Designing a minibinder against a Burkholderiales protein

The target, a phospholipase/carboxylesterase/thioesterase domain-containing protein from Burkholderiales: MNKSYLQYSQADTGADPKTTVIWMHGLGDHGSSFVPLVREFDLTGCPPIRFIFPHAPERPITVNGGYPMRAWFDIYDGFDSTDMEDSEGVLESQKLITGLIEQEKKRGVTPDRILLAGFSQGCAMALYTGLCYPEKLAGIIGLSGYMPLIYSFPDDRNPVNQNTPIFLAHGTQDDVVPFSRGEDTMRLLRSLGYHVDWNAYHMPHTMSLPEVNDLSAWLRQLLG

The starting minibinder, 64 residues long: MKKFLEFTEDILKKANKILKEKFGIDDDISLILIEEAYKENGKVHLKARLFYKNGDTKDYEAIE

Computed backbone of the complex, before any changes:
Amino acid sequence: MNKSYLQYSQADTGADPKTTVIWMHGLGDHGSSFVPLVREFDLTGCPPIRFIFPHAPERPITVNGGYPMRAWFDIYDGFDSTDMEDSEGVLESQKLITGLIEQEKKRGVTPDRILLAGFSQGCAMALYTGLCYPEKLAGIIGLSGYMPLIYSFPDDRNPVNQNTPIFLAHGTQDDVVPFSRGEDTMRLLRSLGYHVDWNAYHMPHTMSLPEVNDLSAWLRQLLG
Amino acid sequence: MKKFLEFTEDILKKANKILKEKFGIDDDISLILIEEAYKENGKVHLKARLFYKNGDTKDYEAIE
Repeated sequence: MNKSYLQYSQADTGADPKTTVIWMHGLGDHGSSFVPLVREFDLTGCPPIRFIFPHAPERPITVNGGYPMRAWFDIYDGFDSTDMEDSEGVLESQKLITGLIEQEKKRGVTPDRILLAGFSQGCAMALYTGLCYPEKLAGIIGLSGYMPLIYSFPDDRNPVNQNTPIFLAHGTQDDVVPFSRGEDTMRLLRSLGYHVDWNAYHMPHTMSLPEVNDLSAWLRQLLG
Repeated sequence: MKKFLEFTEDILKKANKILKEKFGIDDDISLILIEEAYKENGKVHLKARLFYKNGDTKDYEAIE
């Protein structure tokens, strides 16, 4: 018997949280990397929050010569990002992340107190999973990433999350996920009527303190 | 006021170069949080916090 749910690291900001952030890491990373990031946020006035940092399953990665890495989906070699995507991997990971949402519901957290968040490849999963989820979520945070499966997403999305707040951020000098992919994601989402708080910073494929401060303020306004 | 992200394209490119050169073998580093990057007296000042896959952090500073 093996697991039917993702393993994860956790950080709580107070006792018995009834608000949850599920935060997906990027390609080749691990959920434990992000645990200390919680202390960088100023969450004064927010109720207790459980941060959950799941560990992506290991899977062979084409652009890495087939070497296994922790990844939500495969990255193909030699293509523009819009030509070929691992749709099977995205949908598989969507189910795993949905399983975490269902676990939090069983713990007594209503979906409108659950946020999805992600960095890089994790941003892709937060956006797709969140906007396709059949119950209204509290919010979605997408950092330095993009919307995957853009040709099917307009049909896959669920209108129950039409008004769910979205924080998007991207570095203008990002040479891993080009800034233009973040801009295209923002424009796609706005063209579909979503309320996108779009934030650009003069940084590479990183985070920065102004971004952390802006995200903190956004969380305080949303949750406080 | 606050000076930790004072950007021209030159400062950003130099900060990125410093980080790439210092951490060229960096399988353990997961995320870099840039806290300060600015130019003073012809030199770029960089402050960053490094996040590792095992959950450790380190502060890094450079002036170049």

The site combines a target loop, His202 to Ser208, with nearby Gln173 and Asp175 and a helical patch bearing Pro36, Leu37 and Glu40. The binder's first strand forms backbone hydrogen bonds with target Met207 and Leu209, its helix lies against the loop, and its second strand covers the patch.

All structures here, and all effects on binding, come from computation rather than measurement. Each variant is built on and compared with the reference, the best design so far, and substitutions carry forward only when a variant takes over that role.

1. What follows from changing binder glutamate 9 to methionine, isoleucine 32 to histidine and phenylalanine 51 to tryptophan? Prediction: the variant is a far poorer predicted binder. In the reference, Glu9 grazes target Gln173, Ile32 pairs its backbone with target Met207, and Phe51 rests on the helical patch. The variant cannot be placed reliably, so its contacts cannot tell us which substitution is responsible.

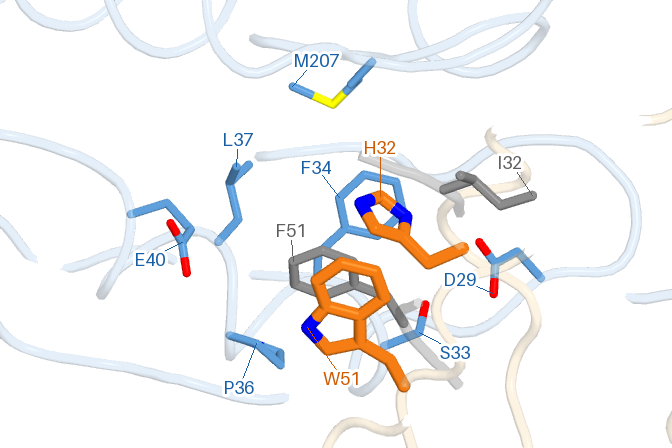
Phenylalanine 51 to tryptophan and isoleucine 32 to histidine, with old side chains gray, new ones orange, and target residues, including Pro36, Leu37 and Met207, blue. Dashes in these pictures mark polar contacts in a single prediction; the discussion ignores those that don't recur across predictions.

2. How does the binder respond to changing glutamate 35 to leucine? Prediction: it is predicted to bind better, and this variant becomes the reference. On the first strand, Glu35 sits near target Glu40, while Leu35 only brushes target Leu209. Relief of charge repulsion is a likely explanation, although binder Phe7 and Ile34 also gain contact with target Pro210 and Ser208, respectively.

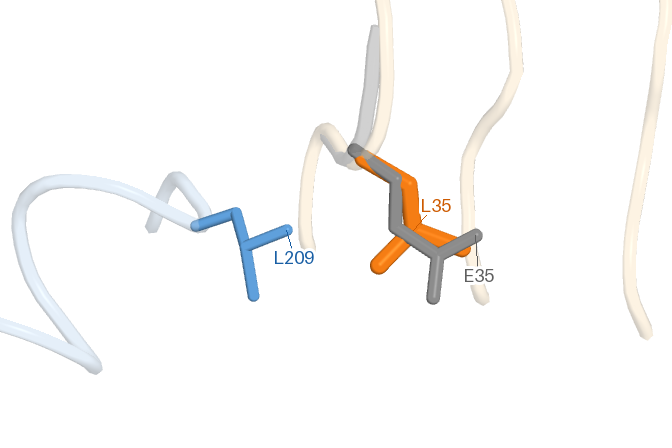
Glutamate 35 to leucine, beside target Leu209.

3. What about isoleucine 34 to arginine, lysine 53 to glutamate and glycine 55 to proline? Prediction: the combination is computed to be highly unfavorable. No dependable bound arrangement emerges. In the reference, binder Ile34 lies against target Pro204 and Ser208 and pairs with the backbone of Met207 and Leu209, while binder Lys53 hydrogen-bonds to the backbone of target Gly28. New charges could disturb both, and proline could distort the third strand, but these effects are not separated.

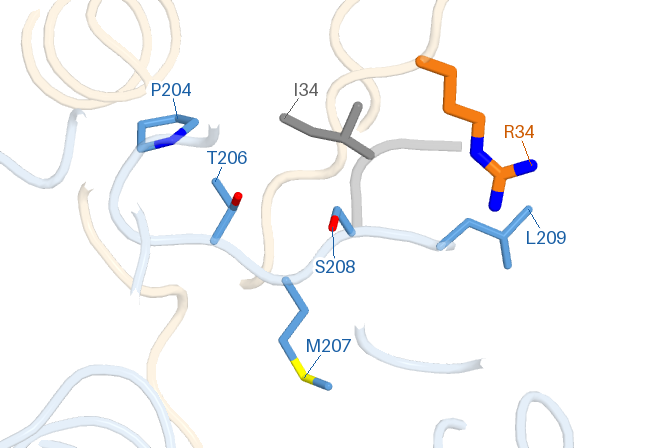
Isoleucine 34 to arginine, overlaid on the reference pose, with target Pro204 and Thr206 to Leu209.

4. How do methionine 1 to threonine, asparagine 54 to threonine and threonine 57 to glutamate fare together? Prediction: the modelled interface deteriorates. The first two positions, both in loops, have little or no target contact. On the third strand, Thr57 rests on target Pro36, whereas Glu57 forms a salt bridge with target Arg39 but approaches Glu40, which loses contact with binder Phe51. Repulsion and lost packing may outweigh the new bridge.

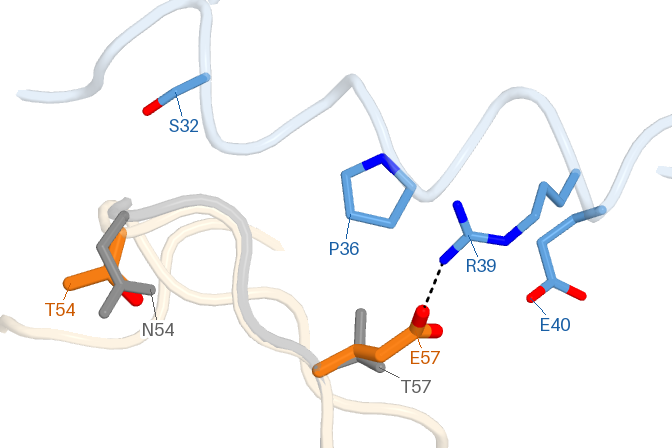
Threonine 57 to glutamate and asparagine 54 to threonine, with target Ser32, Pro36, Arg39 and Glu40.

5. Does changing isoleucine 32 to methionine alter the result? Prediction: it is predicted to be tolerated, with no clear gain, so the reference stays. Both residues touch target Thr206 and pair with the backbone of Met207. That main-chain bond plausibly leaves some freedom in the side chain.

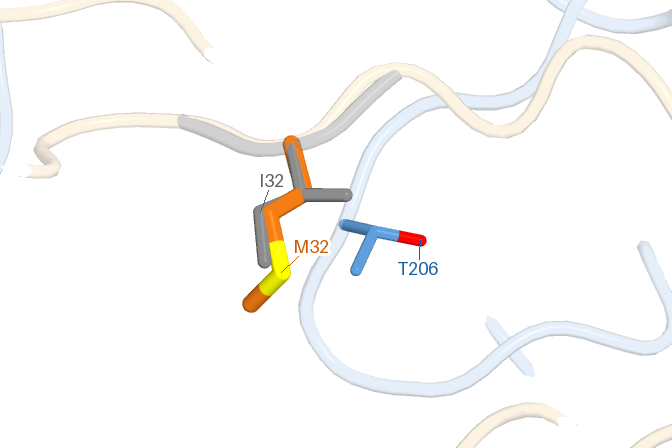
Isoleucine 32 to methionine, beside target Thr206.

6. What comes of changing leucine 12 to alanine, in the binder's helix? Prediction: this is computed to be highly favorable and gives the new reference. Alanine keeps leucine's contacts with target Gln173, His202 and Met203. Binder Lys13 now reaches Gln173 and binder Asn16 hydrogen-bonds to target Asp175, although Phe7 leaves target Pro210. The smaller side chain probably lets the helix settle closer.

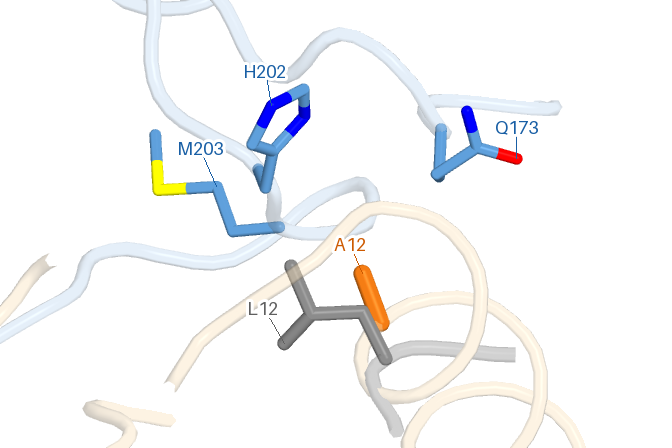
Leucine 12 to alanine, with target Gln173, His202 and Met203.

7. And alanine 12 to serine? Prediction: the variant is predicted to bind worse, so Ala12 stays. Serine hydrogen-bonds to the backbone of target His202 and Met203, but packing against Gln173 and Met203 disappears, as does the bond from binder Asn16 to target Asp175. Taken with leucine, this suggests a position suited to something both small and nonpolar.

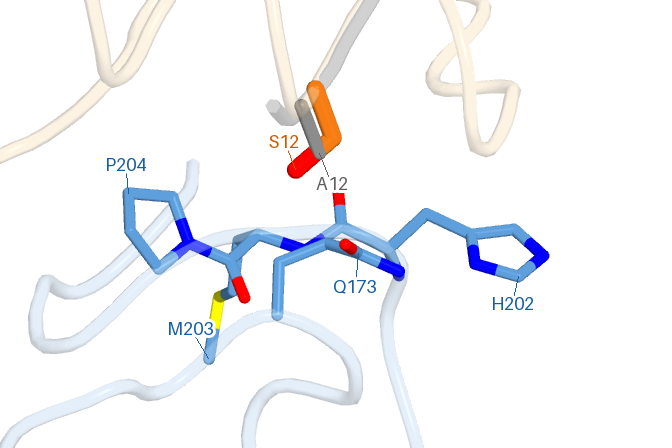
Alanine 12 to serine, with target Gln173 and His202 to Pro204.

8. What is the effect of glutamate 9 to asparagine, arginine 49 to tyrosine and phenylalanine 51 to lysine? Prediction: the set is predicted to be severely damaging. In the reference, Glu9 hydrogen-bonds to target Gln173, Arg49 forms a salt bridge with target Glu40, and Phe51 covers the helical patch. Losing charge pairing and nonpolar cover together could explain the result, but there is no trustworthy model of the complex to check.

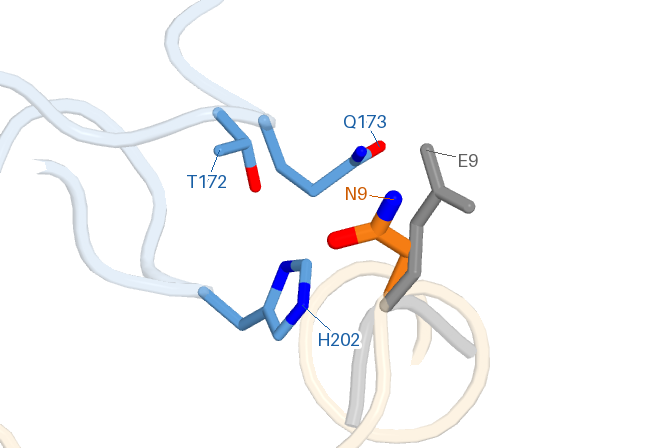
Glutamate 9 to asparagine, overlaid on the reference pose, with target Thr172, Gln173 and His202.

9. Where do isoleucine 32 to phenylalanine, arginine 49 to asparagine and phenylalanine 51 to leucine lead? Prediction: the modelled interface deteriorates sharply. The backbone of Phe32 bonds to target Thr206 in place of Met207, Asn49 loses the salt bridge to target Glu40, and Leu51 gives up the aromatic ring's packing, merely skimming target Ser33. Binder Asn16 also loses its bond to target Asp175. Any of these losses may contribute.

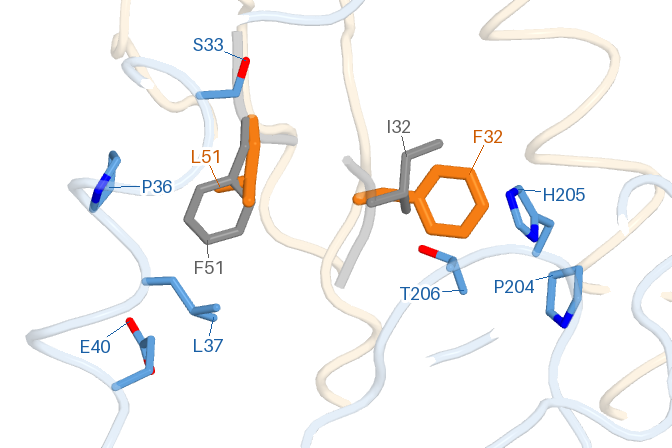
Isoleucine 32 to phenylalanine and phenylalanine 51 to leucine, with target Pro36, Leu37, Glu40, Pro204 and Thr206.

10. What if binder phenylalanine 7 goes to methionine, serine 30 to glycine and glutamate 40 to glutamine? Prediction: the combination is predicted to be advantageous, and all three enter the reference. Met7 keeps its loop's contacts with target His202 and Met203, Gly30 gives up hydrogen bonds to target Asp29 and Ser33, and binder position 40 has no lasting contact either way. Binder Lys53 gains packing against target Asp29 and His30, while Ile34 loses target Ser208. Glycine may allow a local adjustment, but no substitution can be credited alone.

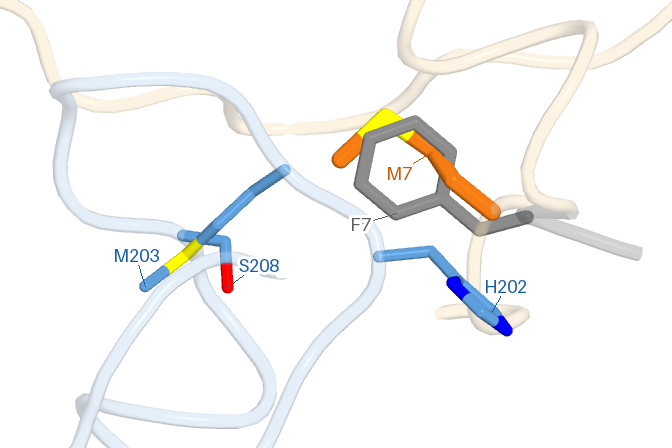
Phenylalanine 7 to methionine, with target His202, Met203 and Ser208.

11. How does glutamate 9 to aspartate compare? Prediction: computed binding is about the same, and Glu9 stays. The shorter acid on the helix keeps a hydrogen bond to target Gln173 and adds others to Thr172 and His202, but loses packing against His202. These changes may cancel.

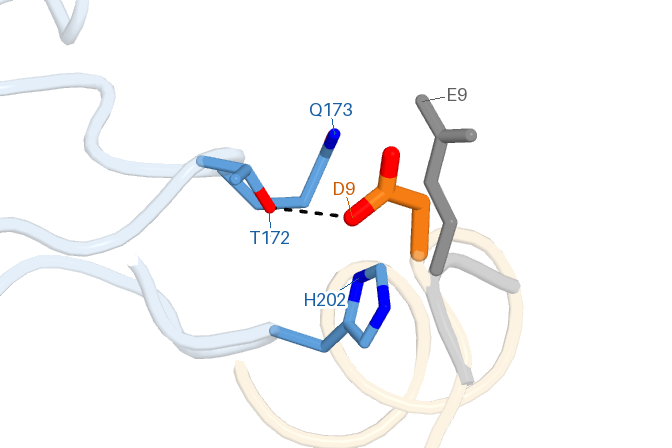
Glutamate 9 to aspartate, with target Thr172, Gln173 and His202.

12. What does leucine 31 to asparagine do on the first strand? Prediction: the modelled interface holds level, and the reference keeps leucine. Leu31 nestles against target Phe34, Leu37, Phe119 and Met207. Asparagine retains Phe34 and Met207 and hydrogen-bonds to target Asp29 and Ser33, which perhaps compensates for the lost nonpolar contact.

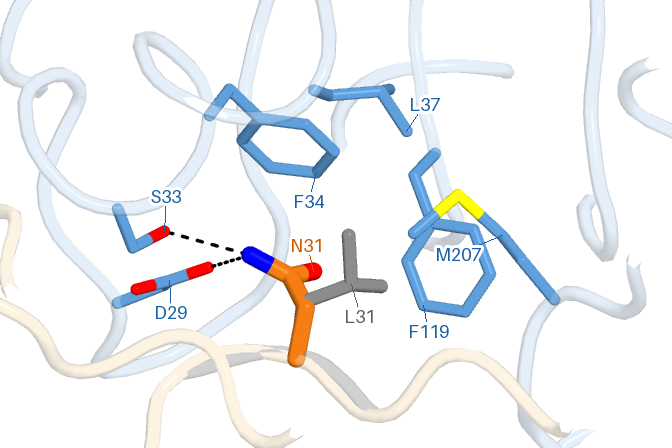
Leucine 31 to asparagine, with target Asp29, Ser33, Phe34, Leu37, Phe119 and Met207.

13. What should we expect from lysine 22 to arginine? Prediction: it is computed to be neutral and is not carried forward. This helix position keeps its positive charge, and neither side chain engages the target consistently.

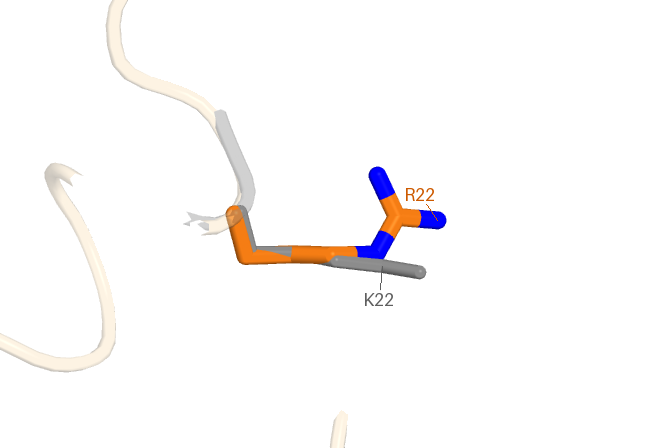
Lysine 22 to arginine, with no target residue near enough to draw.

14. How about leucine 19 to proline, lysine 20 to arginine and isoleucine 32 to arginine? Prediction: this variant is predicted to bind far worse. Arg20 preserves the salt bridge to target Asp175, and Arg32 keeps its strand pairing while adding a bond to the backbone of target His205. Pro19 loses a faint contact with target Thr206, and along the same helix Asn16 loses its bond to Asp175 and Glu9 its packing against target His202. Proline may distort the helix, though its effect is not isolated.

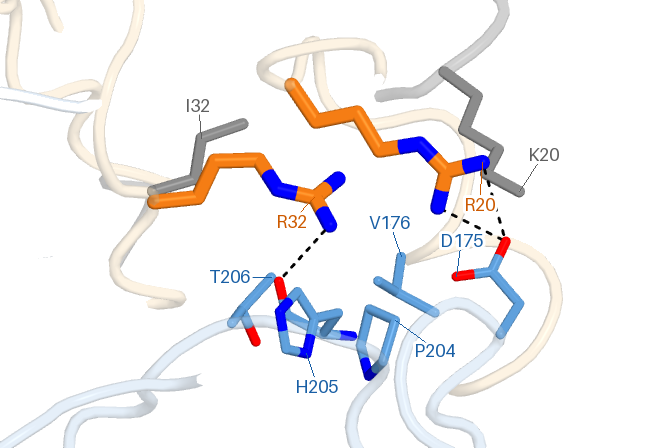
Isoleucine 32 to arginine and lysine 20 to arginine, with target Asp175, His205 and Thr206.

15. What results from phenylalanine 4 to lysine? Prediction: it is predicted to be tolerated without benefit, leaving the reference unchanged. Phe4, in the binder's opening loop, lies against target Leu209 and Pro210, whereas Lys4 finds no stable partner. That packing apparently contributes little.

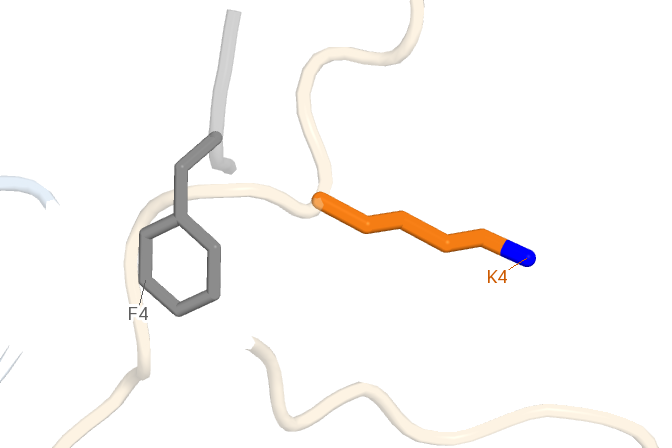
Phenylalanine 4 to lysine, with the old binder overlaid on the new pose and no target residue near enough to draw.

The best design overall is variant 10, a far better predicted binder than the start, with a confidently modelled interface. It carries Met7, Ala12, Gly30, Leu35 and Gln40.

Its sequence: MKKFLEMTEDIAKKANKILKEKFGIDDDIGLILILEAYKQNGKVHLKARLFYKNGDTKDYEAIE

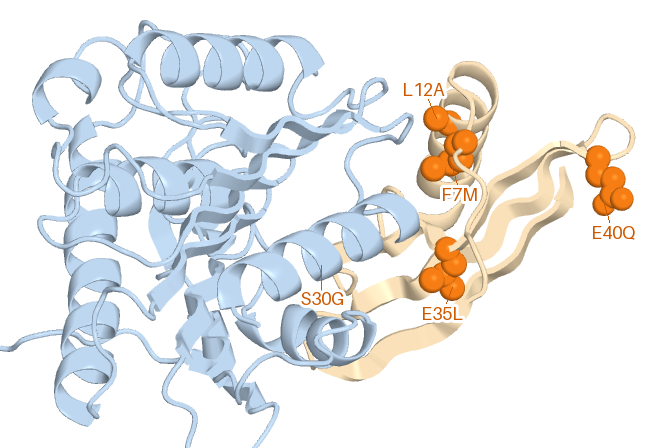
The whole final complex, with the target pale blue, the binder pale orange and side chains that differ from the start as orange spheres.

What, then, does this target want? The predictions favor a binder strand whose positions 32 and 34 pair with the target backbone at Met207 and Leu209, with isoleucine or methionine at 32 and isoleucine retained at 34. On the helix, they favor small, nonpolar Ala12, with Asn16 and a positive residue at 20 facing target Asp175. At the helical patch, the best models keep aromatic Phe51 over target Pro36 and Leu37 and positive Arg49 beside target Glu40, although these two, like Ile34, are changed only in combinations. Binder positions 4, 9, 22 and 31 allow some variety.

The predictions argue against an acid near target Glu40, at binder position 35 and possibly 57, against leucine or serine at 12, and, less certainly, against proline within the helix or strands. Added hydrogen bonds bring no predicted gain when they come at the cost of packing.